The target is the pseudomurein-binding protein of Methanosphaera, or possibly one domain of it.

Target sequence: MKIKKEVKKELTKEEYSDFIKKVISINEKQKSMPSYVMIDDVKIYKNEYIEAIENVNKFILENGRHPETITIYVKRRRK

Starting minibinder sequence: SRRERIRRSERTLERNLRRLRAAGDVRLFNAFMRARRAFEDYKKSGSRDAFIYFAILIIIAIIQSQ

Here is the predicted structure of the unmutated complex.
């Protein structure tokens, strides 16, 4: 089975820091993760940013430091 | 496997807690302890949202420590 990954957005440390703070702020106010967030003019859906969050978390726990960049990949829903 | 990833995450989280405790970094230690509680909720529920909440707490703790 082949898996294709298309890059949606690449974020610097500062960019994803702001994005993560936005996600948690929304989650605390509405008690659920946002279905999407906007970064610049790009809409990032929940399944897309969740994968990115998981990757950053893994990196931090393994290395004890924050990665310099993070890549968000396109994730498609069933049509 | 997913079970292996969970155990690895738990092991590395515990290692970080011991290091932070020994270093006397009370703020970051407490932040990681909050994340540990969220991780335990994830282990019990299996909820993807619970795991992501845990992940966000770790990320925020590191961002704020820099």
């Amino acid at each position: 089975m082949k898996i294709k990954k298309e890059v949606k957005k690449e974020l610097t440390k500062e960019e994803y820091s702001d994005f993560i703070k936005k996600v948690i702020s929304i989650n605390e106010k509405q008690k659920s993760m946002p279905s999407y967030v906007m970064i610049d003019d790009v809409k990032i859906y929940k399944n897309e940013y969740i994968e990115a969050i998981e990757n950053v978390n893994k990196f931090i726990l393994e290395n004890g430091r924050h990665p310099e960049t993070i890549t968000i990949y396109v994730k498609r829903r069933r049509k | 496997s997913r079970r292996e990833r969970i155990r690895r995450s738990e092991r590395t989280l515990e290692r970080n807690l011991r290091r932070l405790r020994a270093a006397g970094d009370v703020r970051l230690f407490n932040a990681f302890m909050r994340a540990r509680r969220a991780f335990e909720d994830y282990k019990k529920s299996g909820s993807r949202d619970a795991f992501i909440y845990f992940a966000i707490l770790i990320i925020i703790a590191i961002i704020q420590s820099q």

All structures and effects on binding described here are computational predictions, not measurements.

If the binder substitution A55N were made in the starting design, predicted binding to the target would probably be severely compromised. A55, in the binder's third helix, rests against target N57, whereas the variant cannot be placed on the target with confidence. A larger, polar side chain may not fit where the helix approaches so closely. The starting sequence remains the working design.

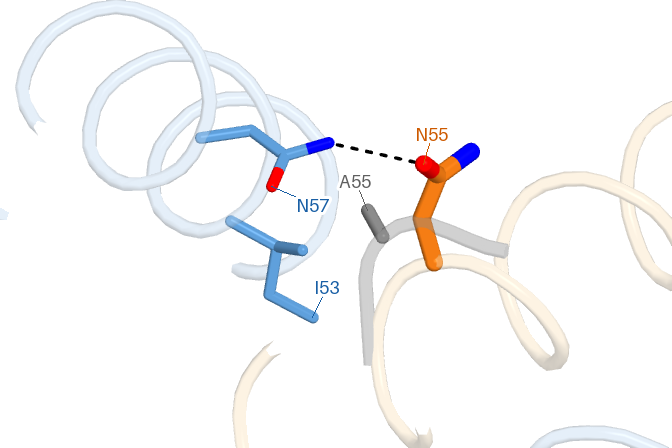
Binder substitution A55N beside target I53 and N57, with the old side chain in gray, the new one in orange and target residues in blue. In every panel, a dashed line is a polar contact in that particular model; only those that persist from model to model count as bonds in the text.

One would expect the F51E variant, compared with the working design, to bind the target more weakly. Binder F51, also in helix 3, only grazes target E54 and N57, yet no reliable complex is obtained with glutamate there. Repulsion from the similarly charged target E54 is a plausible cause. F51 stays.

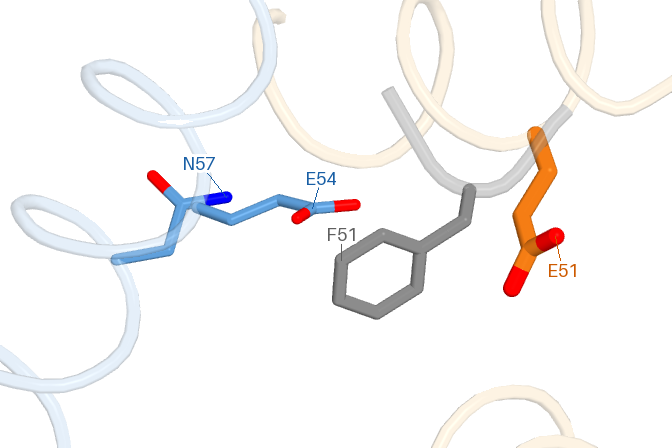
F51E with target E54 and N57.

Relative to the working design, L13F seems to leave predicted complex formation essentially unaffected. Binder L13, in helix 1, has no persistent contact with the target, and the larger phenylalanine only just reaches target L61. So marginal a contact presumably buries little surface, and the substitution is not adopted.

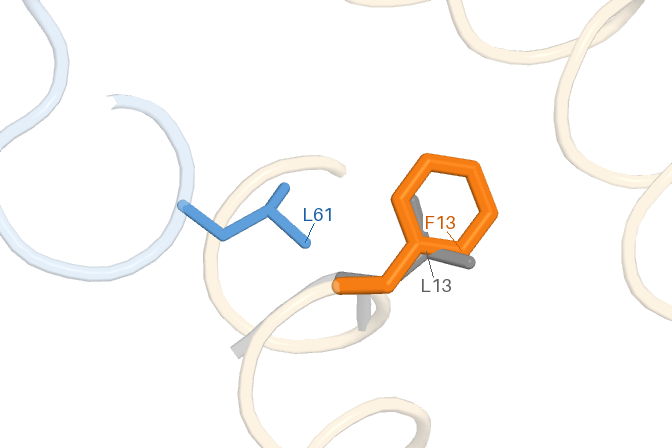
L13F with target L61.

If R5Y and F51H were made together, predicted binding would probably be greatly improved. In binder helix 1, R5 has no steady partner, whereas Y5 hydrogen-bonds to target N57 and lies against both that residue and target L61. Tyrosine suits such a mixed patch, offering a hydroxyl to the amide and a ring to the leucine. Binder H51, like the phenylalanine before it, merely brushes target E54 and N57. Elsewhere, a salt bridge forms between binder R34 and target E28, while the one between binder D49 and target K46 is lost. The contacts point toward Y5, but this variant does not separate the two substitutions. Both enter the working design.

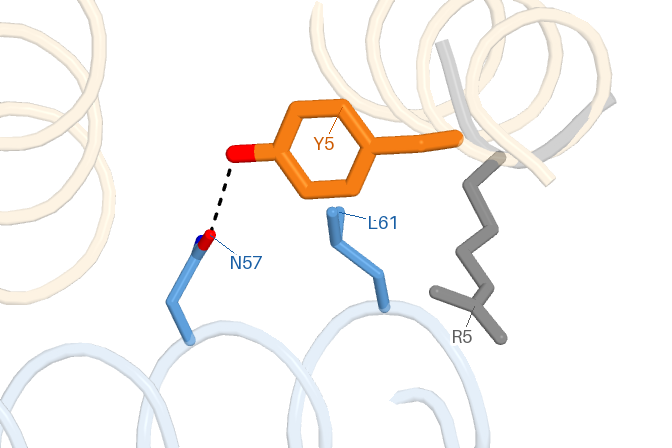
R5Y with target N57 and L61, the earlier binder superimposed on the new pose.

One would expect the Y5H/I60A variant, compared with the new working design, to bind far more weakly. Histidine at binder position 5 keeps none of the tyrosine's steady contacts with target N57 and L61. In helix 3, binder I60 lies against target I20, K21 and I24, while alanine scarcely reaches the two isoleucines. Packing thus thins at two separate sites, and either loss could account for the result. Neither substitution is kept.

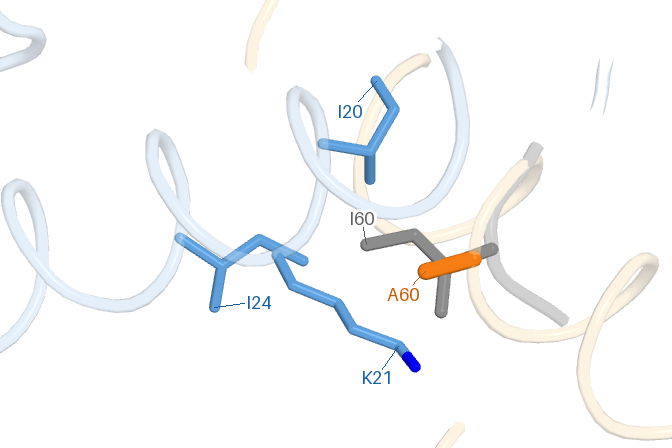
I60A with target I20, K21 and I24.

Relative to the working design, the combination of I60E and I63S is predicted to disfavor complex formation. Binder E60 still meets target K21 and I24 and adds a hydrogen bond to target S17, but gives up target I20. One turn along, binder I63 sits against target Y16, S17 and H66, where serine makes only glancing contacts. The new hydrogen bond apparently does not repay the lost nonpolar packing, and both isoleucines are retained.

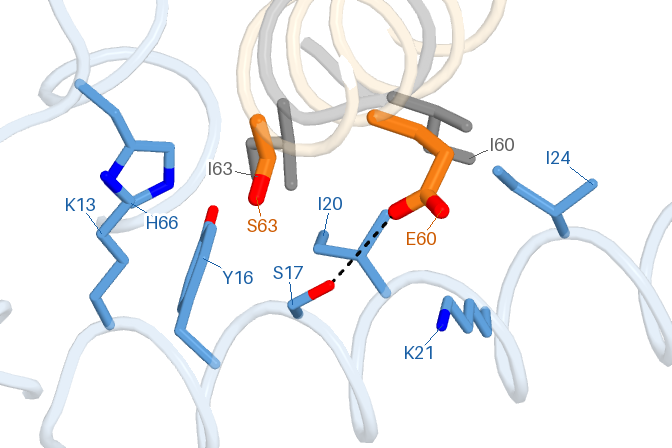
I60E and I63S with target Y16, S17, I20, K21, I24 and H66.

If L57I were made, modelled binding would probably be severely compromised. Binder L57, in helix 3, makes only faint contact with target I24, yet its isomer yields no dependable binding pose. The contacts do not explain so large an effect, although branching closer to the backbone could disturb the helix or its packing within the binder. L57 stays.

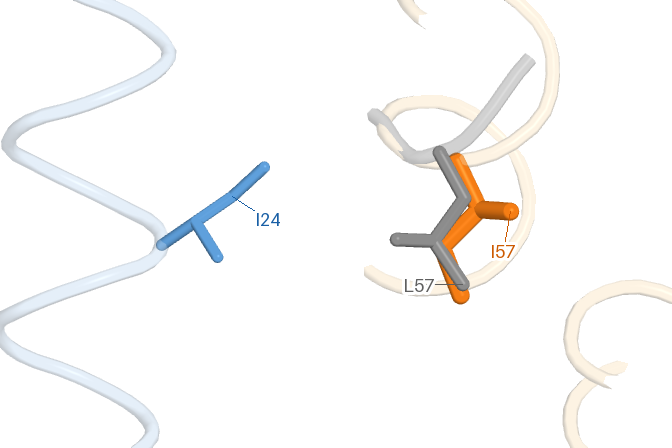
L57I with target I24.

One would expect the R48V/I58R variant to bind much more weakly than the working design. Binder R48, in helix 3, forms a salt bridge with target E54; valine cannot, and only skims target I50. Binder position 58 grazes target N57 with either side chain, so the new arginine finds no charged partner. Packing of binder Y5 and A55 against target N57 also disappears. The lost salt bridge may contribute, but its share is unresolved, and the pair is dropped.

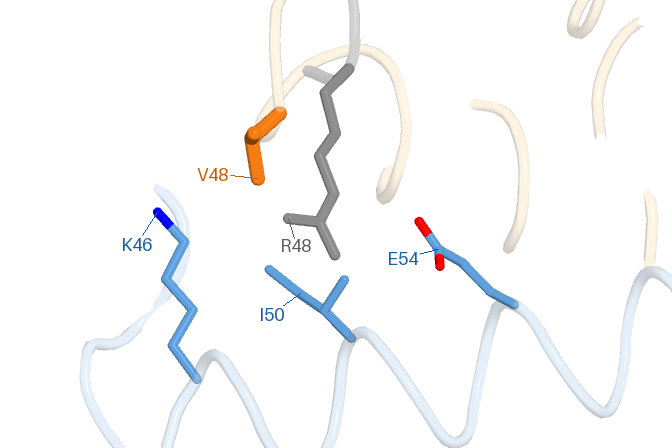
R48V with target K46, I50 and E54.

Relative to the working design, I52E seems to strongly disfavor complex formation in the prediction. Binder I52, in helix 3, nestles against target I50 and E54, and the variant has no well-defined position on the target. Glutamate would put a negative charge between a hydrophobic side chain and another acid, probably incurring both desolvation and repulsion. I52 is retained.

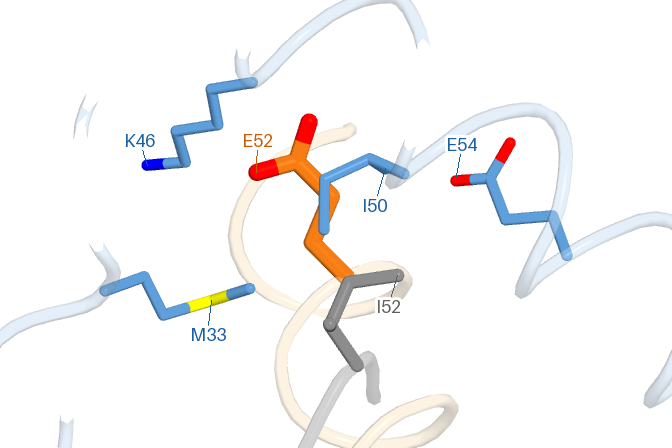
I52E with target M33, K46, I50 and E54.

If I52Y and L57M were made together, predicted binding would probably be greatly impaired. The working design has binder I52 against target I50 and E54, with binder L57 just reaching target I24, but the variant gives no trustworthy complex for comparison. Tyrosine may be too bulky for the first site, although methionine at the second could also be responsible. Neither is carried forward.

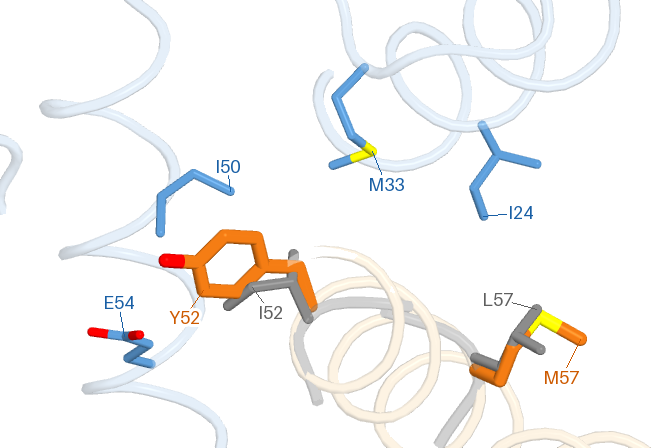
I52Y and L57M with target I24, M33, I50 and E54.

One would expect the H51S/I58F variant, compared with the working design, to bind more weakly. Serine at binder position 51 loses the histidine's light contacts with target E54 and N57. Binder F58 spreads over target N57, I60 and L61, where isoleucine only brushed the first of these. Farther along, binder I63 and Q66 lose their packing against target Y16 and H66, respectively. The ring may gain local contact at the expense of the binder's C-terminal end, but a cost from H51S cannot be excluded. The working design is unchanged.

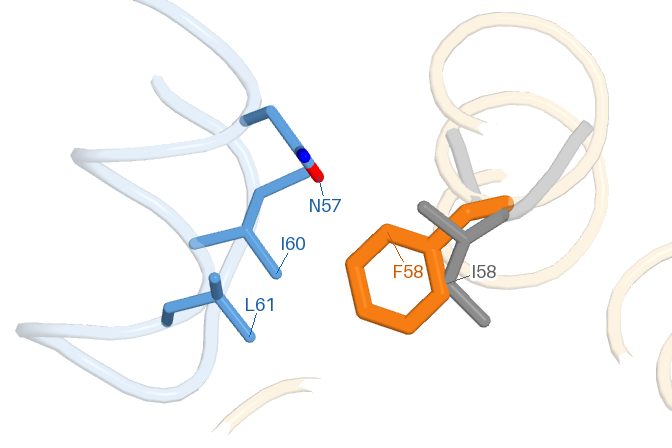
I58F with target N57, I60 and L61.

Relative to the working design, Y5L is predicted to strongly disfavor complex formation. Leucine preserves contact with target L61 and reaches target K58, but loses both the hydrogen bond and the packing with target N57. Hydrophobic contact alone appears to be a poor replacement for engaging that amide, and Y5 stays.

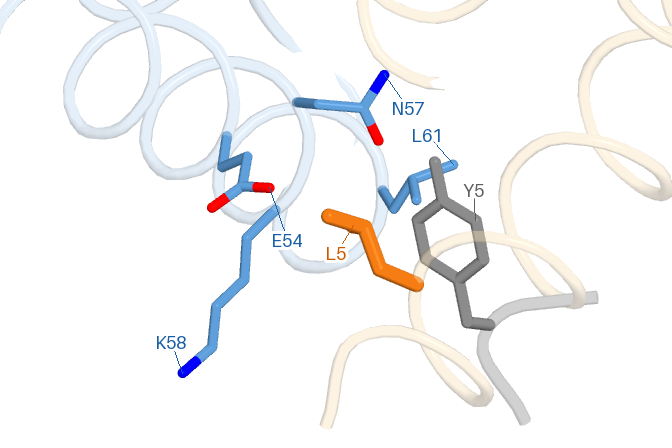
Y5L with target E54, N57, K58 and L61.

If I52L and I59H were made together, computed binding would probably be severely compromised. Binder I52 adjoins target I50 and E54, while binder I59 occupies a largely hydrophobic patch formed by target I20, I53, V56, N57 and I60. No convincing pose emerges for the variant. A polar imidazole may suit that patch poorly, or leucine may have an unsuitable shape for position 52. Both substitutions are discarded.

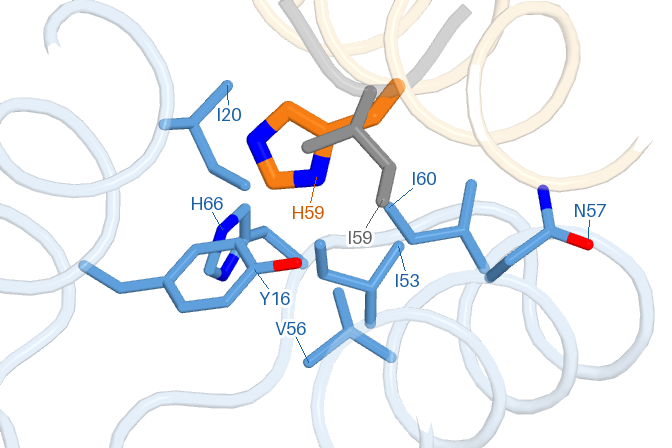
I59H with target I20, I53, V56, N57 and I60.

One would expect the Y5F variant to bind far more weakly than the working design. Phenylalanine still lies against target L61, but neither hydrogen-bonds to target N57 nor packs against it. Two distant contacts also lapse, binder I60 with target K21 and binder Q66 with target H66. Since only a hydroxyl is removed, its hydrogen bond probably helps position the ring, and perhaps the binder as a whole. Y5 is retained.

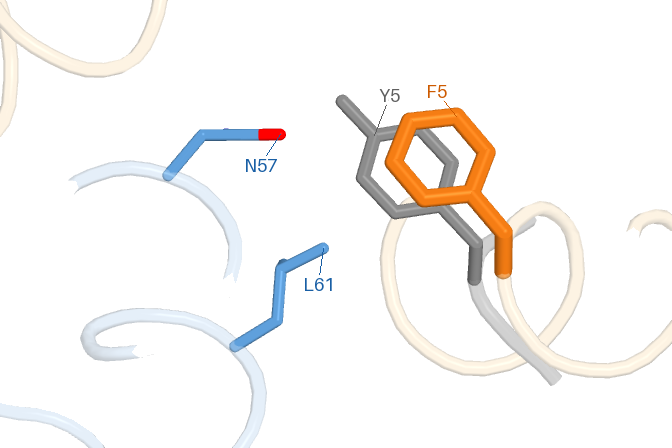
Y5F with target N57 and L61.

Relative to the working design, I56A seems to strongly favor complex formation in the prediction. Binder I56, in helix 3, contacts target I20, I24, M33 and I53, whereas alanine keeps only target I24. However, binder D49 and I52 now settle against target M33, and binder D49 regains its salt bridge with target K46. Binder Y53 loses contact with target I24. The bulky, branched isoleucine may have kept neighboring residues from seating well, despite its own extensive contacts. I56A joins R5Y and F51H in the working design.

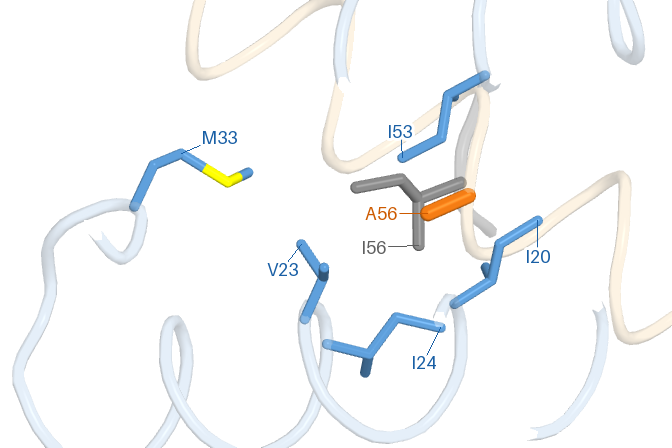
I56A with target I20, V23, I24, M33 and I53.

If I59Y were made in this working design, predicted binding would probably be little changed. Tyrosine preserves the contacts with target I20, V56 and I60, exchanges target I53 and N57 for Y16, S17 and H66, and hydrogen-bonds to that histidine. Gains and losses appear to balance, suggesting room for a larger side chain toward target H66. Binder I59 is kept.

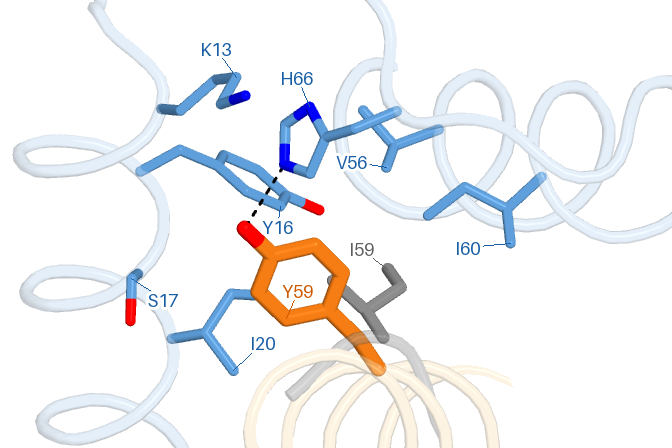
I59Y with target Y16, S17, I20, V56, I60 and H66.

One would expect the Y5L variant, now made with A56 present, to bind more weakly than the working design. Leucine again lies against target K58 and L61 and gives up the interactions with target N57. The penalty is milder than before, but the preference for tyrosine holds in both backgrounds, and Y5 stays.

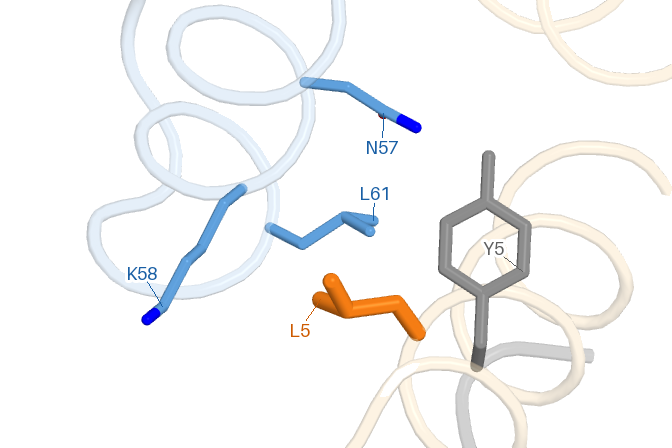
Y5L with target N57, K58 and L61.

Relative to the working design, A56N seems to leave predicted complex formation about the same. Asparagine reaches target I20 and I53 as well as I24, while binder D49 loses target M33 and K46, and binder I59 loses target I53. These changes may offset one another. Position 56 thus tolerates more than a methyl group, so the earlier cost of isoleucine may reflect its shape as much as its size. A56 is retained.

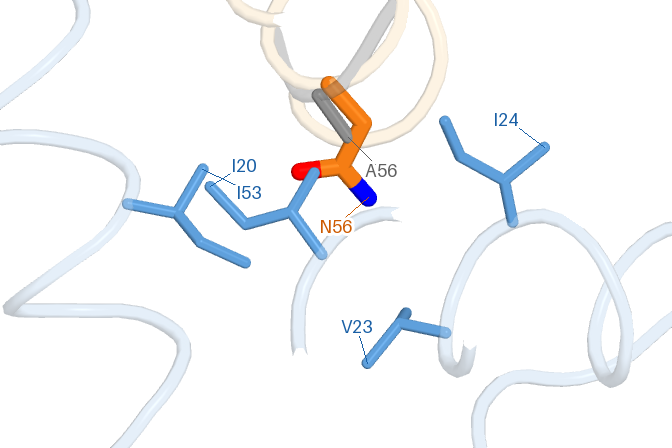
A56N with target I20, V23, I24 and I53.

The best design overall carries R5Y, F51H and I56A. It is predicted to bind far better than the starting design, and its interface is modelled with confidence.

Final sequence: SRREYIRRSERTLERNLRRLRAAGDVRLFNAFMRARRAFEDYKKSGSRDAHIYFAALIIIAIIQSQ

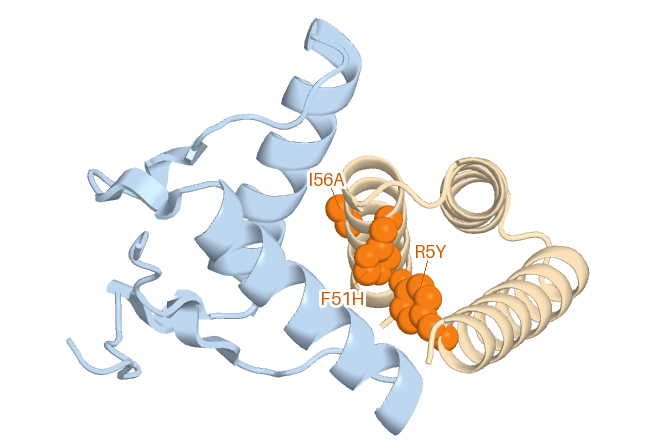
The final complex, with the target in pale blue, the binder in pale orange and side chains that differ from the start as orange spheres.

The predictions favor a binder that lays the hydrophobic face of helix 3 across the target's helices. Binder I52 covers target M33, I50, I53 and E54, and binder I59 fills the patch around target I20, V56 and I60, where tyrosine serves about equally well. Binder I60 and I63 extend the packing toward target S17, K21 and H66. Between these large residues, compact side chains are preferred: alanine at binder position 55, and alanine or asparagine at 56. From helix 1, the predictions favor tyrosine at position 5, with its hydroxyl on target N57 and its ring on target L61. Salt bridges from binder R34, R48 and D49 to target E28, E54 and K46, respectively, complete the modelled interface, although none is tested alone.

On the binder, the predictions argue against leucine or phenylalanine at position 5, glutamate at 51 or 52 near target E54, asparagine at 55, and isoleucine at 56 or 57. Paired substitutions also suggest, less directly, keeping isoleucine at 52 and avoiding small or polar residues at 60 and 63. More contact from a single side chain does not reliably improve predicted binding; how the rest of the helix sits appears to matter as well.